# Shaping a minibinder against a thioredoxin-like fold

Our target was a thioredoxin-like fold domain-containing protein, possibly a single domain of it. The site was a patch of helices and loops, and facing it was a helical minibinder of 69 residues.

The target sequence: MNNVSPEQFLQLAEDFKEVTPSEADRVLQEGDEKPVVVFFGRETCPYCRKFIPKLHNVTQKHDILVHFVHSGHPDYQEEIAQVRDKYDVPTVPGLIVRTGDNITVRCDSSLSEEAIATLLQV

The starting binder: SSRYEERNREAFLARYGPEGRELESLGRRDPAAGLRAAQAFQEILDENEASPANHDYIELLINSFRRRQ

Predicted structure:
């Protein structure tokens, strides 16, 4: 599996904006970004470590803000569950993208950078 | 509990039935021991390329047992 280390995951995630589950829900409903991007993940999941370098490459290249929810955050587990149920995010990595009025969810660490760019409309 | 959590539990128990149920039972009666066992289980999952659903459920158990201490 082509994945980064847990330490490298955390370093890459520093380029994202870490948000609470409630803030992630708010930006998906009310945000003005084009697109709005939310990523659920954690460094202890090897599939998240496979996905994050691809997400990082695409979003950094195109100056797209990623709202990052750490799926293992000890202070927000009930809220994480509620938001993941609301948007149908059964596993991590979970990517939620809003373009206009459309919300798309992909829980697929095997997405290529090209597929990610297509989802983000870049 | 949520819909995705129950689905992930079912997937986990389908793969790790007796060991998984023993882990759940241990965490109910002794959360500190359960936490240590769940963390060890997570290392086994990582080494064996376990499914995303299995990883999601073991993390749920870790968080649950940590809260009960």
């Amino acid at each position: 599996m082509n994945n980064v280390s847990p330490e490298q995951f955390l370093q890459l995630a520093e380029d994202f904006k870490e948000v609470t589950p409630s803030e992630a829900d708010r930006v998906l409903q009310e945000g003005d970004e084009k697109p709005v991007v939310v990523f659920f993940g954690r460094e202890t999941c090897p599939y998240c470590r496979k996905f994050i370098p691809k997400l990082h490459n695409v979003t950094q290249k195109h100056d797209i803000l990623v709202h990052f929810v750490h799926s293992g955050h000890p202070d927000y587990q009930e809220e994480i569950a509620q938001v993941r149920d609301k948007y149908d995010v059964p596993t991590v990595p979970g990517l939620i993208v809003r373009t206009g009025d459309n919300i798309t969810v992909r829980c697929d660490s095997s997405l290529s950078e090209e597929a990610i760019a297509t989802l983000l409309q870049v | 509990s949520s819909r995705y959590e129950e689905r992930n539990r079912e997937a986990f128990l389908a793969r790790y039935g007796p060991e998984g149920r023993e882990l759940e039972s241990l965490g109910r009666r002794d959360p500190a021991a359960g936490l240590r066992a769940a963390q060890a289980f997570q290392e086994i999952l990582d080494e064996n390329e376990a499914s995303p659903a299995n990883h999601d459920y073991i993390e749920l158990l870790i968080n649950s047992f940590r809260r009960r201490q």

On the target, one helical stretch offered P46 and Y47, and another offered Q77, A81, R84 and D85. The loops supplied R42, T44, S71, G72 and the run from V89 to V92. All structures and binding effects here were computed, and none was tested at the bench.

A script chose the mutations. Each candidate was built from, and compared with, the best design up to that point, which we'll call the template.

## 1. Positions 55 and 56

We began with H to N at position 55 and D to V at position 56, and the candidate ranked far worse than the starting template. Binder H55 had rested against target P46 and Y47, with a backbone hydrogen bond to R42, while binder D56 had formed salt bridges with target R42 and R84. Afterwards, the binder could not be placed reliably. Losing either the ring or the negative charge could have been responsible.

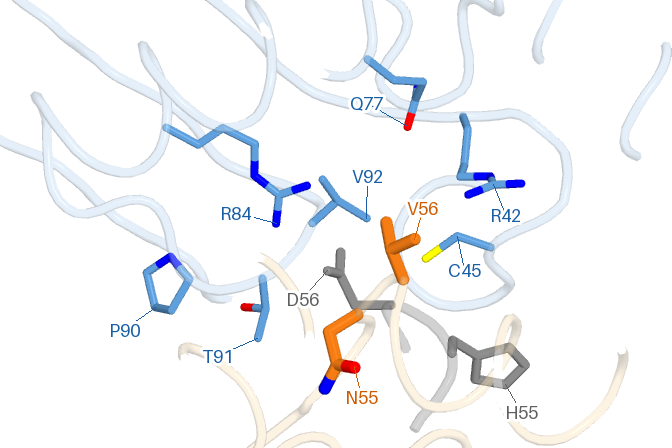
H to N at 55 and D to V at 56, with old side chains in gray, new ones in orange, and target residues including R42 and R84 in blue. Only one of the repeated predictions is pictured each time, with dashes for its possible hydrogen bonds; only those that persist from model to model count as bonds in the text.

## 2. Position 4

With Y to E at position 4, predicted binding was greatly reduced. The tyrosine had lain across target A81, R84, D85 and P90, its backbone hydrogen-bonded to D85. Glutamate gave no dependable complex, plausibly because it removed a broad packing surface and brought a negative charge near that aspartate.

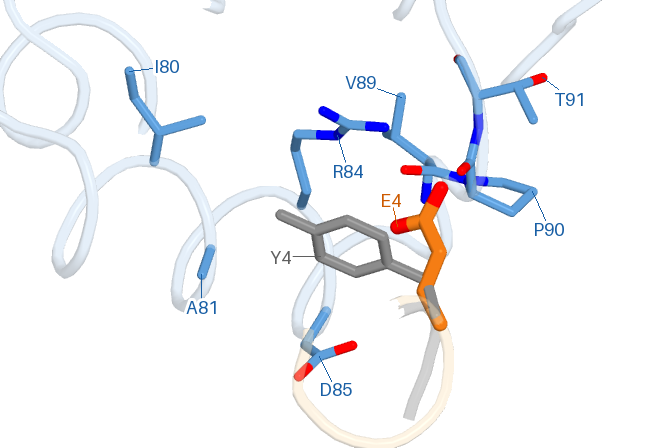
Y to E at 4, overlaid on the template's pose beside target A81, R84, D85 and P90.

## 3. Positions 46 and 49

Next came D to H at position 46 with E to D at position 49, which scored far below the template. Binder D46 had only grazed target P46, and binder E49 had hydrogen-bonded to target Y47 through its backbone. The candidate's placement was uncertain, and those modest contacts did not readily explain so large a loss.

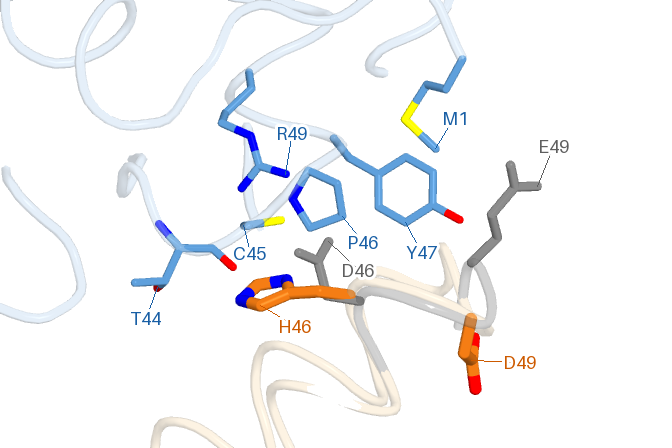
D to H at 46 and E to D at 49, overlaid on the template's pose near target M1, P46 and Y47.

## 4. Position 59

The candidate with E to R at position 59 was predicted to bind far more weakly. The glutamate had leaned against target R42 and formed a salt bridge with it. With arginine, no convincing arrangement emerged, probably because an attraction had become a repulsion between positive charges.

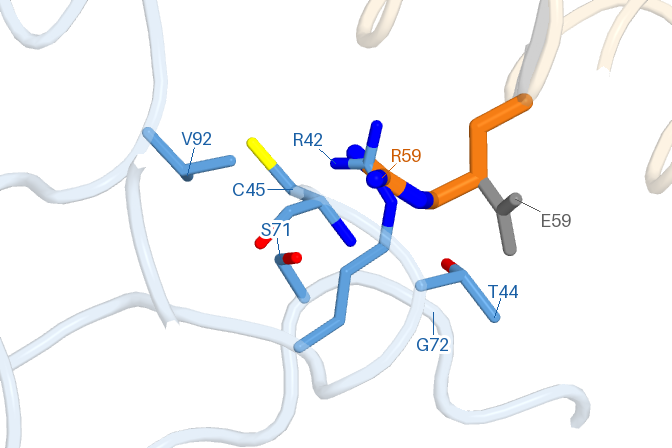
E to R at 59, superposed on the template's pose near target R42, T44 and G72.

## 5. Positions 4 and 52

Y to D at position 4, together with P to W at position 52, ranked far worse. The tyrosine had covered the patch around target A81 and P90, and the binder's proline had nestled against target Y47 and T91. No trustworthy complex remained. Aspartate may have repeated glutamate's trouble at position 4, and tryptophan may have been too bulky, but we could not separate the two.

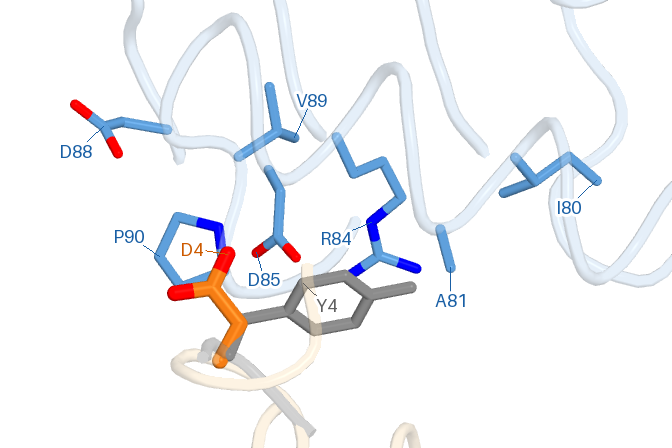
Y to D at 4, superposed on the template's pose beside target A81, R84, D85 and P90.

## 6. Position 60

L to D at position 60 was inferior by the score. Neither residue kept a consistent contact with the target. Elsewhere, binder D56 gained a hydrogen bond to the backbone of target V92, while binder Y4 lost its packing against target D85. The cost was presumably indirect: aspartate suits a helix less well than leucine and may have unsettled the binder's third helix.

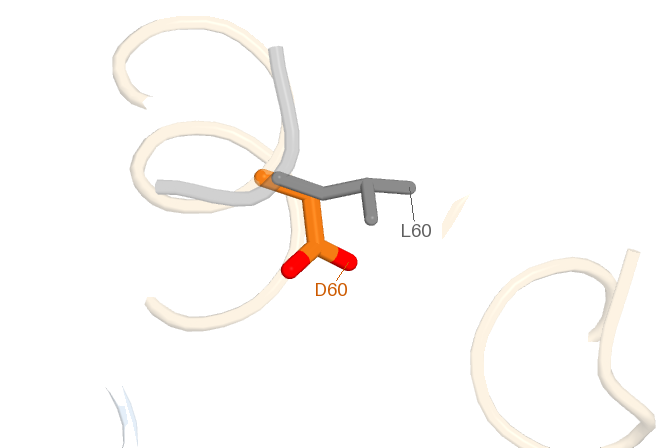
L to D at 60, with no target residue near enough to draw.

## 7. Position 4

With Y to M at position 4, the candidate scored below the template. Methionine kept the tyrosine's contacts with target A81, R84 and P90 and its backbone hydrogen bond to D85, but no longer lay against D85. The loss was milder than with glutamate, suggesting that a hydrophobic chain did part of the job and the broad ring did more.

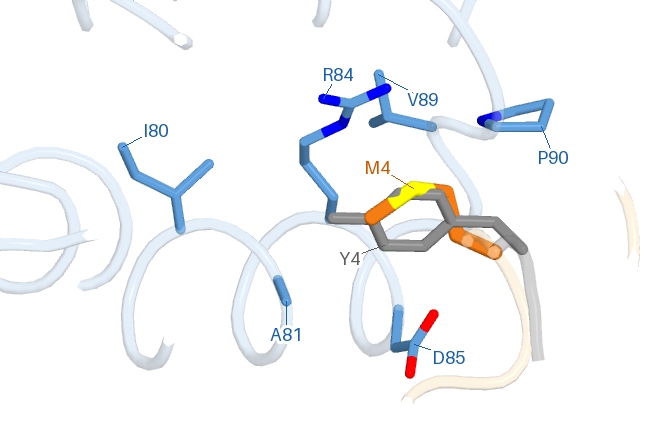
Y to M at 4, among target A81, R84, D85 and P90.

## 8. Position 63

Predicted binding fell sharply with N to Q at position 63. Asparagine had both touched target Q77 and hydrogen-bonded to it, whereas glutamine left the binder without a reliable placement. One extra methylene may have carried the amide past its partner, although that hardly accounted for the size of the drop.

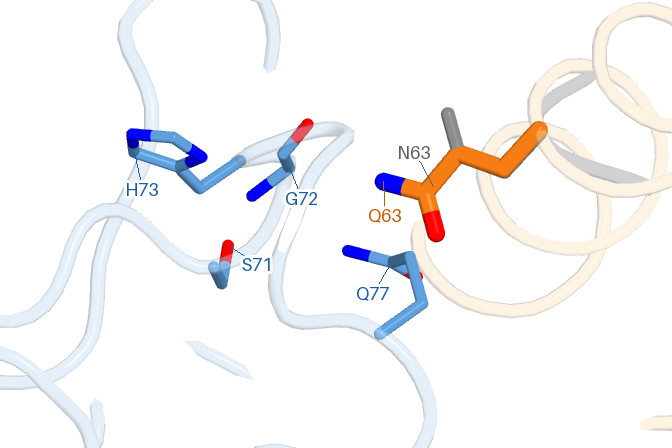
N to Q at 63, overlaid on the template's pose near target S71, G72 and Q77.

## 9. Position 3

R to P at position 3 left predicted binding essentially unchanged, so the template stayed. Arginine had hydrogen-bonded with target D85 through backbone groups on either side. Proline simply sat against D85, and binder Y4 lost its backbone hydrogen bond to that residue. Proline is often tolerated at the start of a helix, and its packing perhaps offset the missing bonds.

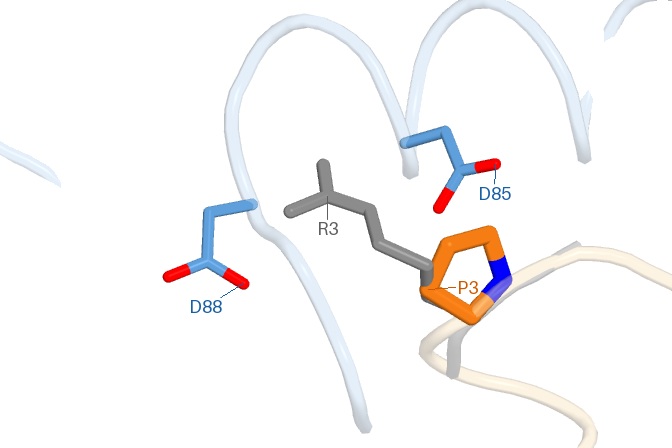
R to P at 3, beside target D85 and D88.

## 10. Position 63

The candidate with N to L at position 63 was predicted to bind more tightly and became the template. Leucine gave up asparagine's hydrogen bond to target Q77, stayed in contact with that residue, and also reached target G72. Glycine leaves its backbone exposed, and a branched nonpolar side chain apparently fitted there better than either amide.

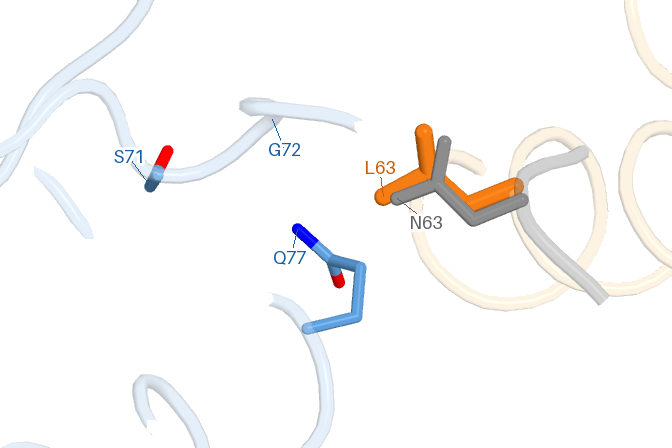
N to L at 63, beside target S71, G72 and Q77.

## 11. Positions 8 and 56

N to H at position 8 and D to E at position 56 together scored far below the new template. Binder N8 had hydrogen-bonded to the backbone of target P90, and binder D56 had paired its charge with target R84. The candidate had no well-defined bound arrangement. Both side chains grew while the acid kept its charge, so altered reach at either position was a reasonable suspect.

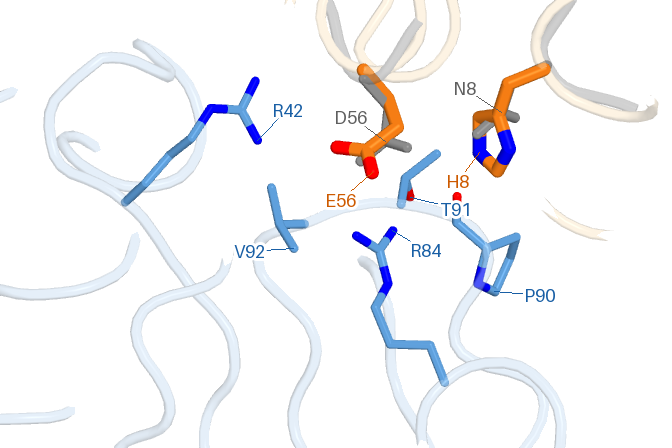
N to H at 8 and D to E at 56, superposed on the template's pose near target R42, R84 and P90.

## 12. Position 22

E to F at position 22 ranked worse. Neither side chain engaged the target steadily, yet binder Y4 lost its packing with target D85, as did binder L63 with target Q77. Trading a charge for an aromatic ring may have shifted the binder's helices, though the contacts did not reveal how.

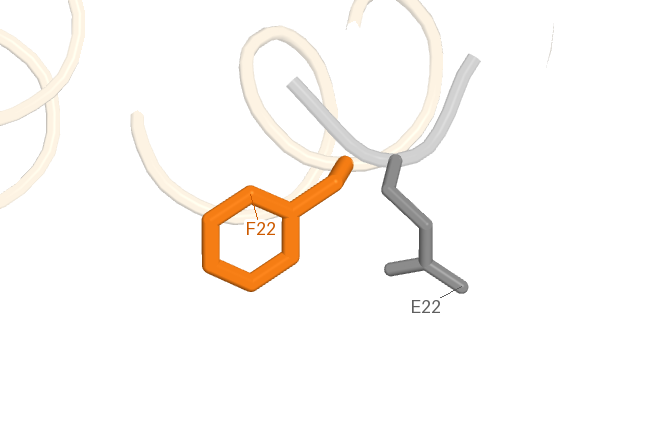
E to F at 22, with no target residue within drawing range.

## 13. Position 2

With S to R at position 2, the candidate was far inferior by the score. Serine had only brushed target D85, and with arginine the complex could not be modeled with any certainty. You might have expected a new salt bridge, but a nearby opposite charge was not enough. The contacts left this result unexplained.

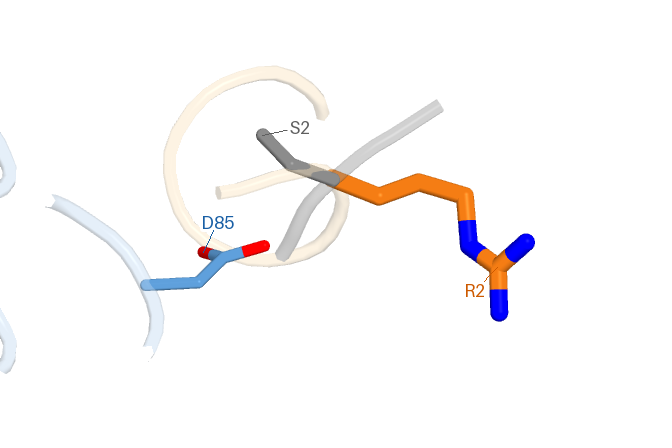
S to R at 2, overlaid on the template's pose beside target D85.

## 14. Positions 5 and 51

Predicted binding was much reduced by E to D at position 5 with S to A at position 51. Binder E5 had made only glancing contact with target A81, as had binder S51 with target Y47, and the candidate found no dependable placement. Aspartate might have weakened the first helix, or alanine might have removed a serine cap from the third. Both ideas remained conjecture.

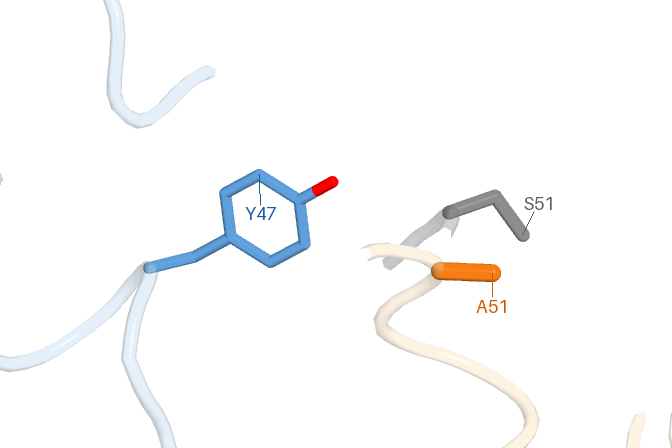
S to A at 51, beside target Y47.

## 15. Positions 5 and 39

E to Q at position 5, paired with Q to E at position 39, ranked far better, and both mutations joined L63 in the template. Position 5 still only skimmed target A81, and position 39 had no lasting target contact before or after. The visible gain was a hydrogen bond from binder S2 to target D85. Moving a negative charge may have helped seat the binder's N-terminus, but the contacts explained little of so large a gain, and neither mutation could take the credit alone.

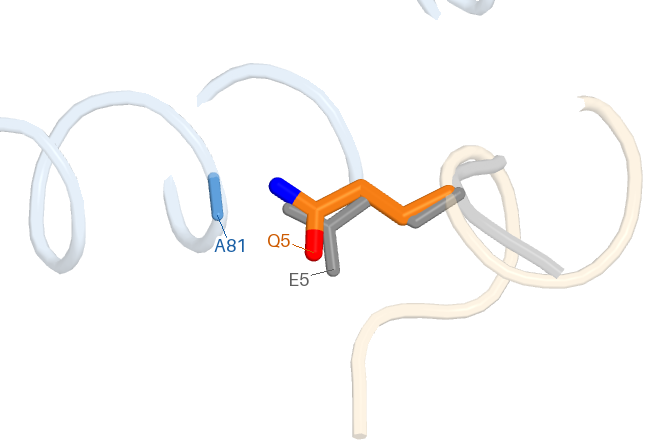
E to Q at 5, beside target A81.

## 16. Positions 49 and 63

The candidate carrying E to L at position 49 and L to N at position 63 was predicted to bind far more weakly. Position 49 kept its faint contacts with target M1 and Y47. Asparagine regained the hydrogen bond to target Q77 but lost leucine's contact with G72. That agreed with the earlier preference for leucine at 63, although position 49 may have added to the loss.

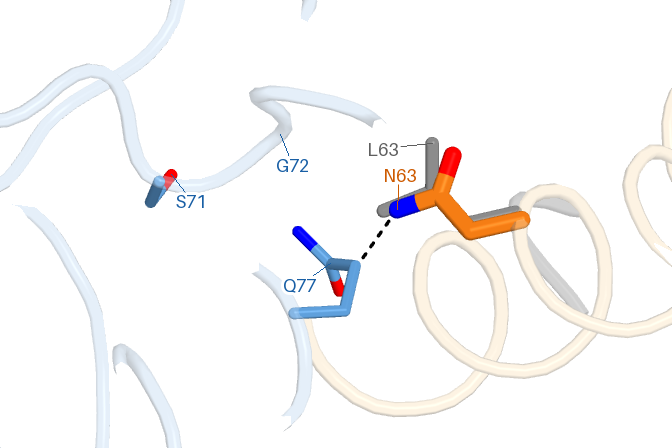
L to N at 63, beside target S71, G72 and Q77.

## 17. Positions 59 and 67

E to Y at position 59 with R to H at position 67 scored below the template. Tyrosine lay against target R42 and G72, but gave up glutamate's salt bridge to R42 and hydrogen bond to T44. Histidine lost arginine's light touch on target Q77. Meanwhile, binder D46 settled against target P46, and binder L63 lost contact with target G72. The new packing seemed not to repay these losses, though neither mutation was tested alone.

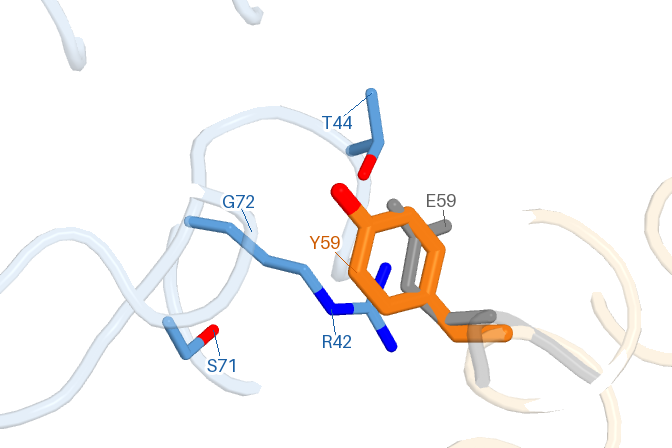
E to Y at 59, among target R42, T44, S71 and G72.

## What the target wanted

The best design was candidate 15, carrying E to Q at position 5, Q to E at position 39 and N to L at position 63. It ranked far better than the start, and its interface was predicted with confidence.

Its sequence: SSRYQERNREAFLARYGPEGRELESLGRRDPAAGLRAAEAFQEILDENEASPANHDYIELLILSFRRRQ

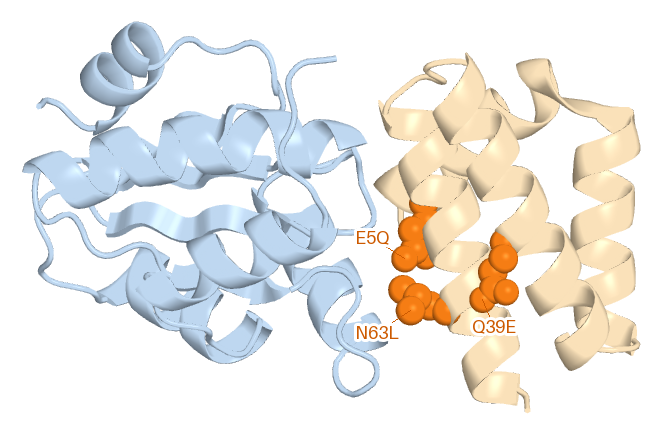
The whole final complex, with the target in pale blue, the binder in pale orange, and side chains that differ from the start as orange spheres.

So what did the predictions favor? At the binder's N-terminal end, they favored a broad aromatic side chain, Y4, over target A81, R84, D85 and P90. Around it, binder S2 and R3 hydrogen-bonded with target D85, and binder N8 with the backbone of target P90. Q5 and E39 were favored as a pair, despite making little or no contact.

Further along, the favored design kept a backbone hydrogen bond from binder A50 to target Y47, with the compact rings of binder P52 and H55 against that same tyrosine. It answered the target's arginines with acids: binder D56 met R42 and R84, and binder E59 met R42. At position 63, nonpolar leucine against target G72 and Q77 outranked both amides.

The predictions argued against an acid at binder position 4, arginine at 2 or 59, and glutamine at 63. Changes at 8, 52, 55 and 56 also looked risky, though each was seen only alongside another mutation. Even away from the interface, aspartate at 60 and phenylalanine at 22 were disfavored. Above all, the predictions favored a binder with acids facing the target's arginines, flanked by well-fitted aromatic and nonpolar side chains.